Interviewer: The target is vitellogenin-1 (vit-1) from Caenorhabditis elegans: SVCKVQKNQIRTFDDVLYNTPLTTCYSLIAKDCSEEPTFAVLSKKTEKNSEEMIIKVIRGEQEIVAQLQNEEIRVKVDGKKILSEDYSAHQIERLGESDIVIELPEGEVRFDGYTIKTQLPSYSRKNQLCGLCGNNDDESTNEFYTSDNTETKDIEEFHRSYLLKNEECE

The starting antibody Fv, numbered sequentially along each chain, is: VH: EVQLVQSGAEVKKPGSSVKVSCKASGGTFSNYAISWVRQAPGQGLEWMGVIIPILGTANYAQKFQGRVTITADESTSTAYMELSSLRSEDTAVYYCARGKYRGSYFDYWGQGTLVTVSS VL: NFMLTQPHSVSESPGKTVTISCTRSSGSIASYYVQWYQQRPGSAPTTVIYEDNQRPSGVPDRFSGSIDSSSNSASLTISGLKTEDEADYYCQSYDSSTHWVVFGGGTKLTVL

Computed backbone of the complex, before any changes:
Amino acid sequence: SVCKVQKNQIRTFDDVLYNTPLTTCYSLIAKDCSEEPTFAVLSKKTEKNSEEMIIKVIRGEQEIVAQLQNEEIRVKVDGKKILSEDYSAHQIERLGESDIVIELPEGEVRFDGYTIKTQLPSYSRKNQLCGLCGNNDDESTNEFYTSDNTETKDIEEFHRSYLLKNEECE
Amino acid sequence: EVQLVQSGAEVKKPGSSVKVSCKASGGTFSNYAISWVRQAPGQGLEWMGVIIPILGTANYAQKFQGRVTITADESTSTAYMELSSLRSEDTAVYYCARGKYRGSYFDYWGQGTLVTVSS
Amino acid sequence: NFMLTQPHSVSESPGKTVTISCTRSSGSIASYYVQWYQQRPGSAPTTVIYEDNQRPSGVPDRFSGSIDSSSNSASLTISGLKTEDEADYYCQSYDSSTHWVVFGGGTKLTVL
């Protein structure tokens, strides 16, 4: 199953397409919401009217932040910029100047500054995922569960429940 | 304006436990790292541990492993530190501190909570 | 497991320059960022330098930070020393292999 975020749209793990008004605040894209969470994928826009994004992947004990700078992906691990020759030591693969893959415990995230693809095995973490990518339950019915696990048909309520507002973003 | 507001001072007997709260006012901590740091009278700063609320995971300094539990409630933007099996040497001011990520500097500190352990 | 060693105290006259050192016992000082905190009596610490040499908004430019890889140390330098700079100063670093935050022992700055 693949969740794709690009051009102000999300196609969920369950193949539901909807508009996502990502902001300069991080939003939770996909998270392991089991009793022992292993990863979270977050994203924000670089600027209010840009399609360019910054991705944050929390993977066990590490925080990985990546963004496109000067047509090249820049990666920080736990706040420290790392060079592309060190990517493999952090389970990151460089596919091109502006394209990387970040390993997850049972999947991967591909990112090029404009598109986020989160890929998980079809049997992995069903009904234990949360975030804007949905719960990966193989149902394309109403999939909108807020961060407190309340079903809603209000897309704005759904988006807002995964938005991480703070004093530095809007 | 972000403030970290901690619970009030406490007096405890040896062998008991204390739970100190830290609430973010005017901000959030769900996408931040929240650390607990203590300072015994006349002594330096001692890091106790950290929580990453978005995952709900905590990591503790070896000295406190087994005695400290750090938790967070994202719905109330409140973090907690519980220290058990208190001894007189645990008398200290306990601070919470927020950082943007695990290795970052602390951009906001709580006012401190004095915990006094006396028989 | 590493330690950050600071002098216990330093003193200097108003208008002069003081430097407070912070030496890392194992691993490279350059591998992780160093922060510096100021703590006045009865108050919570505040950040004066972050990420080796950056100043938060509101911190005067007479505060500066530096890294010396050859001595495996960081330094906080305060020029144009003022009586209000009298405080305790702590360095802090991090080790991603242990995920621990480590503070230096602290330095009492006296302005005479």

Designer: All structures and binding changes here are predicted, not measured.

Interviewer: The first round changes heavy-chain Asn31 to Arg and Leu55 to Phe, neither with reliable contacts beforehand. How does it stack up against the start?

Designer: Level, with equally poor predicted binding. Neither design settles convincingly on the target, so the start remains the running best.

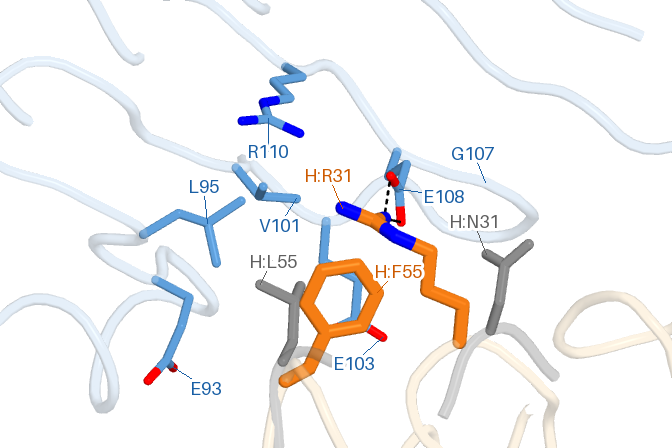
Heavy-chain Asn31 to Arg and Leu55 to Phe, overlaid near target Leu95, Val101 and Glu108, with old side chains gray, new ones orange and target residues blue. These views use one predicted model apiece and draw its polar contacts as dashes; the description keeps to bonds found in a majority of the models.

Interviewer: Next come heavy-chain Asn31 to Asp and Leu55 to Phe, with light-chain Tyr32 to His. Does this variant lose affinity?

Designer: No, it gains greatly in predicted affinity and becomes the running best. Phe55 lies against target Pro37, Thr38, Phe39 and Ile58, its backbone hydrogen-bonding to target Lys31. His32 bonds to the target's Asp78 backbone and touches Lys80, while Asp31 only grazes the surface. Phenylalanine plausibly suits that largely nonpolar patch, though it was insufficient alongside Arg31.

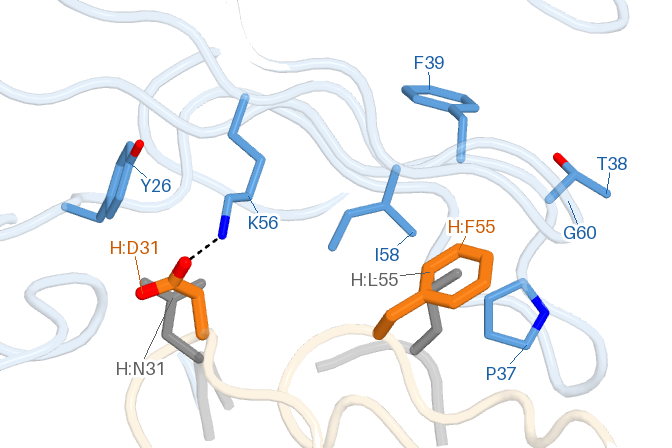
Heavy-chain Leu55 to Phe and Asn31 to Asp, with target Tyr26, Phe39, Lys56 and Ile58.

Interviewer: Do heavy-chain Thr28 to Pro plus light-chain His32 to Asn and Gln54 to Glu improve or worsen binding?

Designer: Thr28 bonds to the target's Lys165 backbone, His32 holds target Asp78 and Lys80, and Gln54 has no lasting partner. Predicted binding probably worsens, so none is kept. Pro28 meets target Asn166 and Glu168, but the shorter Asn32 loses the Asp78 bond, a possible cause.

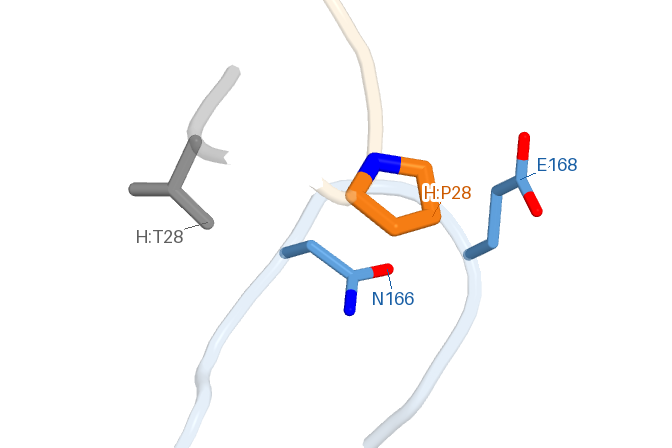
Heavy-chain Thr28 to Pro, overlaid near target Asn166 and Glu168.

Interviewer: How do heavy-chain Asp31 to Asn and Asn59 to Arg, with light-chain His32 to Tyr, compare with the running best?

Designer: Asn59 rests against target Glu61, and the other two substitutions restore starting residues. The variant is predicted to fall far behind, with no dependable binding arrangement. Arginine may be too bulky there, but the reversions could also be responsible.

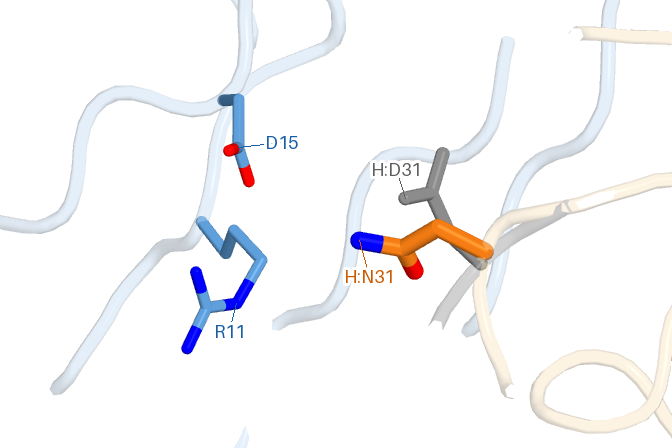
Heavy-chain Asp31 to Asn, overlaid near target Arg11 and Asp15.

Interviewer: Is affinity lost when those same two reversions accompany heavy-chain Ala33 to Val?

Designer: Ala33 has no stable contact, and predicted affinity is preserved, leaving the running best unchanged. Val33 brushes target Glu63. Heavy-chain Asn31 touches target Tyr26 and Leu164 and bonds to Lys56, while light-chain Tyr32 reproduces histidine's contacts. Both starting residues therefore seem workable, at least alongside Val33.

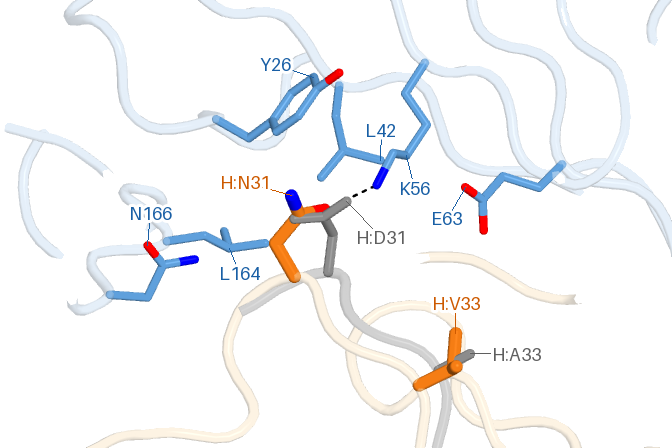
Heavy-chain Asp31 to Asn and Ala33 to Val, with target Tyr26, Lys56 and Glu63.

Interviewer: Does pairing the two reversions with heavy-chain Ile52 to Val help or hurt?

Designer: Ile52 sits against target Ile58 and Glu63. The combination hurts predicted binding badly, and the antibody's placement becomes uncertain. Valine is one carbon smaller and might leave a gap, though its effect isn't isolated.

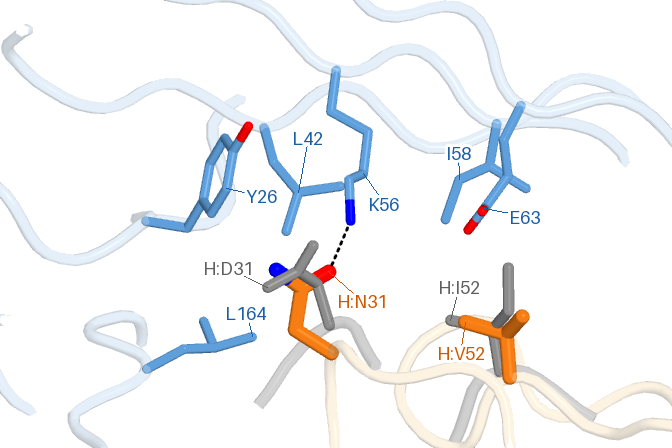
Heavy-chain Asp31 to Asn and Ile52 to Val, with target Lys56, Ile58 and Glu63.

Interviewer: Where do the two reversions plus heavy-chain Ile54 to Met stand?

Designer: Ile54 nestles against target Leu28 and Leu164, its backbone bonding to Lys31. This variant is modelled far behind the running best, with no trustworthy contacts. Flexible methionine may fit those leucines less well than branched isoleucine, but again the reversions cloud the cause.

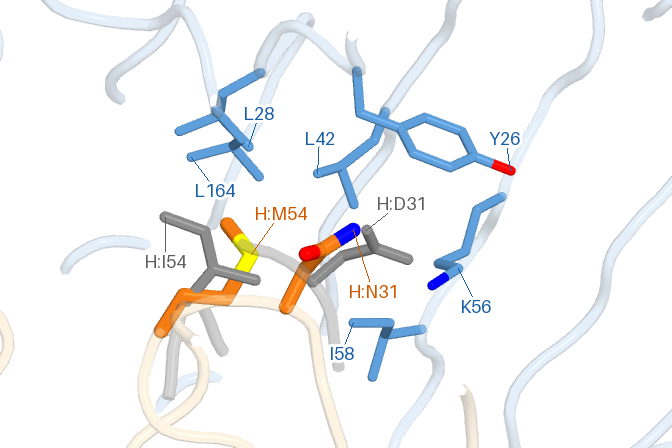
Heavy-chain Ile54 to Met and Asp31 to Asn, with target Leu28, Leu42 and Leu164.

Interviewer: Do heavy-chain Thr28 to Pro and Thr57 to Ile, with light-chain Thr98 to Asn, cost affinity?

Designer: Thr28 and Thr57 bond to the target backbone at Lys165 and Pro37, respectively, and Thr98 skims target Glu61. Predicted affinity rises, and all three carry forward. Pro28 lies against target Asn166 and Glu168, Ile57 against Pro37, and Asn98 still skims Glu61. Neighboring light-chain His99 gains hydrogen bonds to target Glu61, and heavy-chain Ile54 reaches target Leu42. These gains may outweigh the lost bonds, but no single substitution earns the credit.

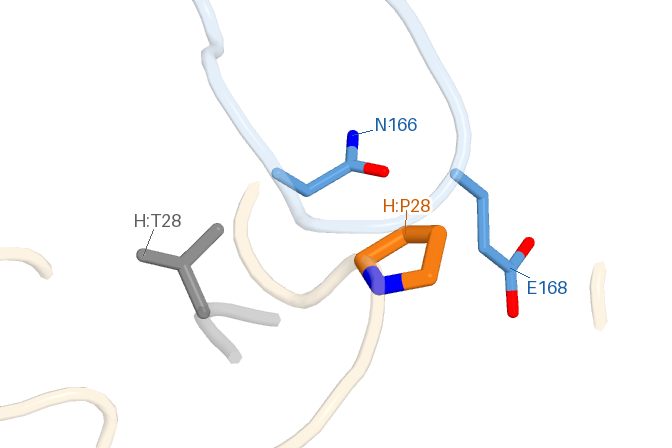
Heavy-chain Thr28 to Pro, overlaid beside target Asn166 and Glu168.

Interviewer: Is binding better or worse with heavy-chain Asn59 to His and Tyr105 to Ala, plus light-chain His32 to Asn?

Designer: Asn59 now only grazes target Glu61, Tyr105 has no consistent partner, and His32 holds target Asp78 and Lys80. Predicted binding is worse. His59 adds no contact, and Asn32 again loses the Asp78 bond, suggesting it lacks the reach of histidine or tyrosine.

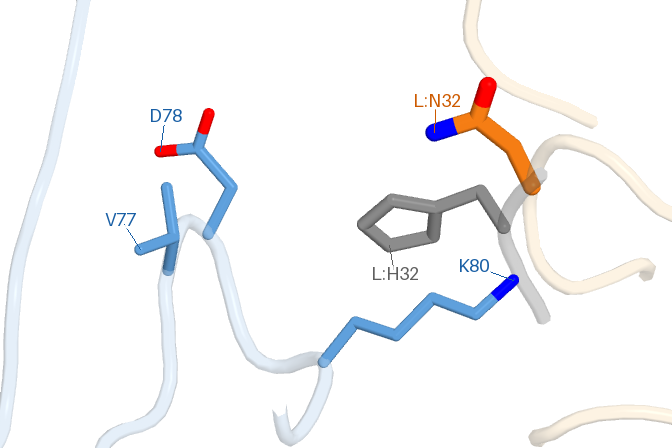
Light-chain His32 to Asn, with target Val77, Asp78 and Lys80.

Interviewer: How does heavy-chain Tyr105 to Ala alone stack up?

Designer: Roughly level in predicted binding, so the running best stands. Like tyrosine, alanine makes no sustained contact. That points to the other two substitutions for the previous round's decline.

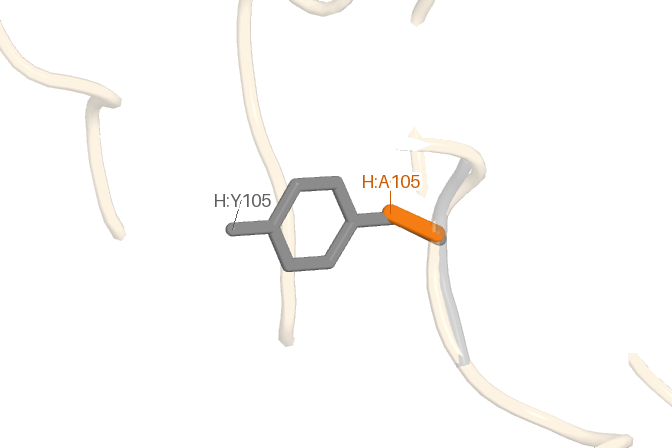
Heavy-chain Tyr105 to Ala, with no target residue close enough to draw.

Interviewer: Does the heavy-chain Phe55 to Thr variant lose affinity?

Designer: Phe55 covers target Pro37, Thr38, Phe39, Ile58 and Gly60. Yes, the predicted loss is large. Threonine retains only Ile58, apparently too small to span the patch. As a lone substitution, this directly supports the ring's importance.

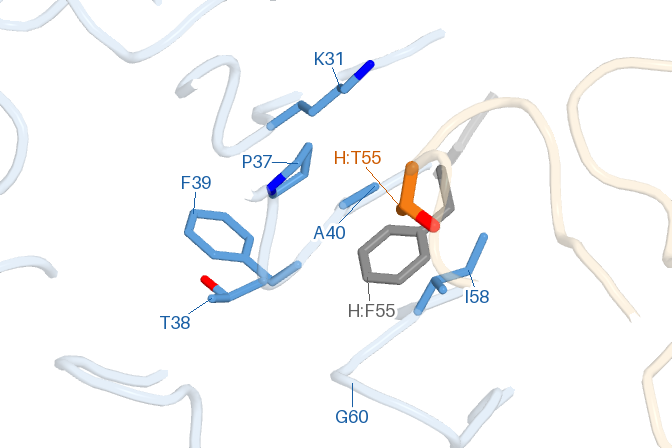
Heavy-chain Phe55 to Thr, with target Pro37, Phe39, Ile58 and Gly60.

Interviewer: Do heavy-chain Ile57 to Thr and Gly99 to Ala improve or worsen binding?

Designer: Ile57 leans on target Pro37, while Gly99 has no regular contact. Predicted binding improves, making this the running best. Thr57 scarcely reaches Pro37, and Ala99 gains no partner. Elsewhere, the heavy-chain Phe55 backbone bonds to target Lys31 and light-chain Tyr33 to the target's Lys81 backbone, while light-chain His99 loses its Glu61 bonds. Alanine might stiffen its loop, but the contacts don't settle the cause.

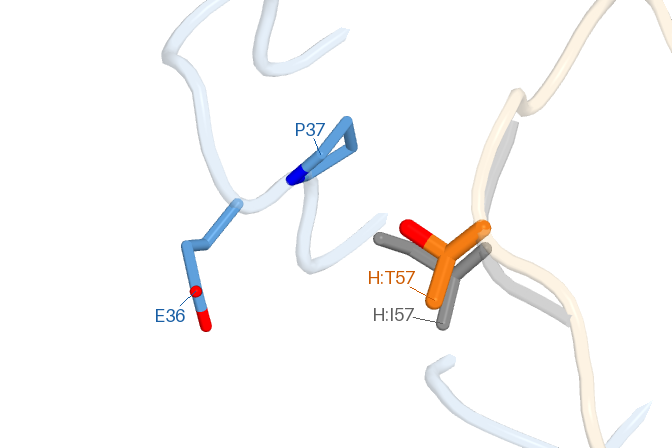
Heavy-chain Ile57 to Thr, with target Glu36 and Pro37.

Interviewer: How do heavy-chain Phe55 to Tyr and Gly103 to His fare against the running best?

Designer: Phe55 covers its patch, and Gly103 bonds backbone to backbone with target Asp78. The variant is predicted to fall behind. Tyr55 adds bonds to the target backbone at Pro37 and Gly60, and His103 bonds to target Glu61 and Asp78. However, glycine's backbone bond disappears, as do light-chain bonds to target Asp78 and Lys80. The added bulk may displace the light chain, and new hydrogen bonds need not repay the cost of shedding water.

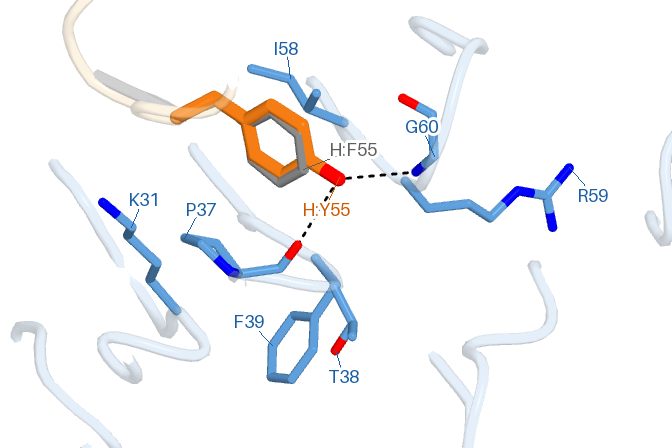
Heavy-chain Phe55 to Tyr, with target Lys31, Pro37, Phe39 and Gly60.

Interviewer: Is affinity lost with heavy-chain Ile54 to Glu, Phe55 to Asn and Gly103 to Tyr?

Designer: Ile54 touches target Leu28 and Leu42, Phe55 the patch around Phe39, and Gly103 target Asp78. Yes, predicted affinity drops sharply, and no credible complex emerges. Polar side chains probably suit those greasy surfaces poorly, and tyrosine may crowd glycine's place.

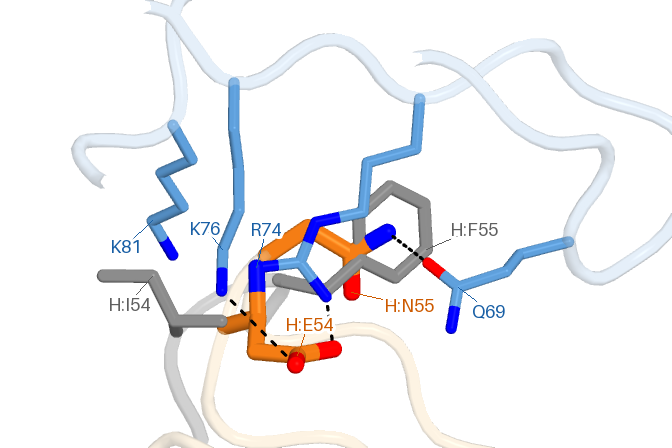
Heavy-chain Phe55 to Asn and Ile54 to Glu, overlaid near target Gln69, Arg74, Lys76 and Lys81.

Interviewer: Which design is best overall?

Designer: The one from the Gly99 to Ala round, predicted to bind far better than the start, with a confidently modelled interface. It carries heavy-chain Pro28, Asp31, Phe55 and Ala99, plus light-chain His32 and Asn98: VH: EVQLVQSGAEVKKPGSSVKVSCKASGGPFSDYAISWVRQAPGQGLEWMGVIIPIFGTANYAQKFQGRVTITADESTSTAYMELSSLRSEDTAVYYCARAKYRGSYFDYWGQGTLVTVSS VL: NFMLTQPHSVSESPGKTVTISCTRSSGSIASHYVQWYQQRPGSAPTTVIYEDNQRPSGVPDRFSGSIDSSSNSASLTISGLKTEDEADYYCQSYDSSNHWVVFGGGTKLTVL

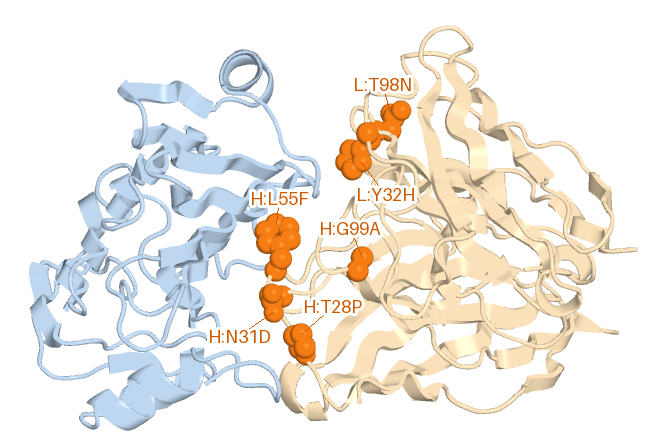
The final complex, target pale blue and binder pale orange, with side chains differing from the start as orange spheres.

Interviewer: What does this target want from a binder?

Designer: The predictions favor a nonpolar second heavy-chain loop: above all Phe55 across target Pro37, Phe39 and Ile58, probably supported by Ile52 and Ile54. Heavy-chain Asp31 forms a salt bridge with target Lys56, though asparagine can hydrogen-bond there instead. Heavy-chain Tyr101 and Arg102, never varied, engage the target around Glu61 and Glu63, and tiny Gly103 pairs with the target's Asp78 backbone. Light-chain position 32 appears to need a ring that can both bond to Asp78 and rest against target Lys80.

The predictions argue against small polar residues at heavy-chain 55. Less certainly, since these came in combinations, they disfavor charge at heavy-chain 54, bulk at heavy-chain 103 and asparagine at light-chain 32.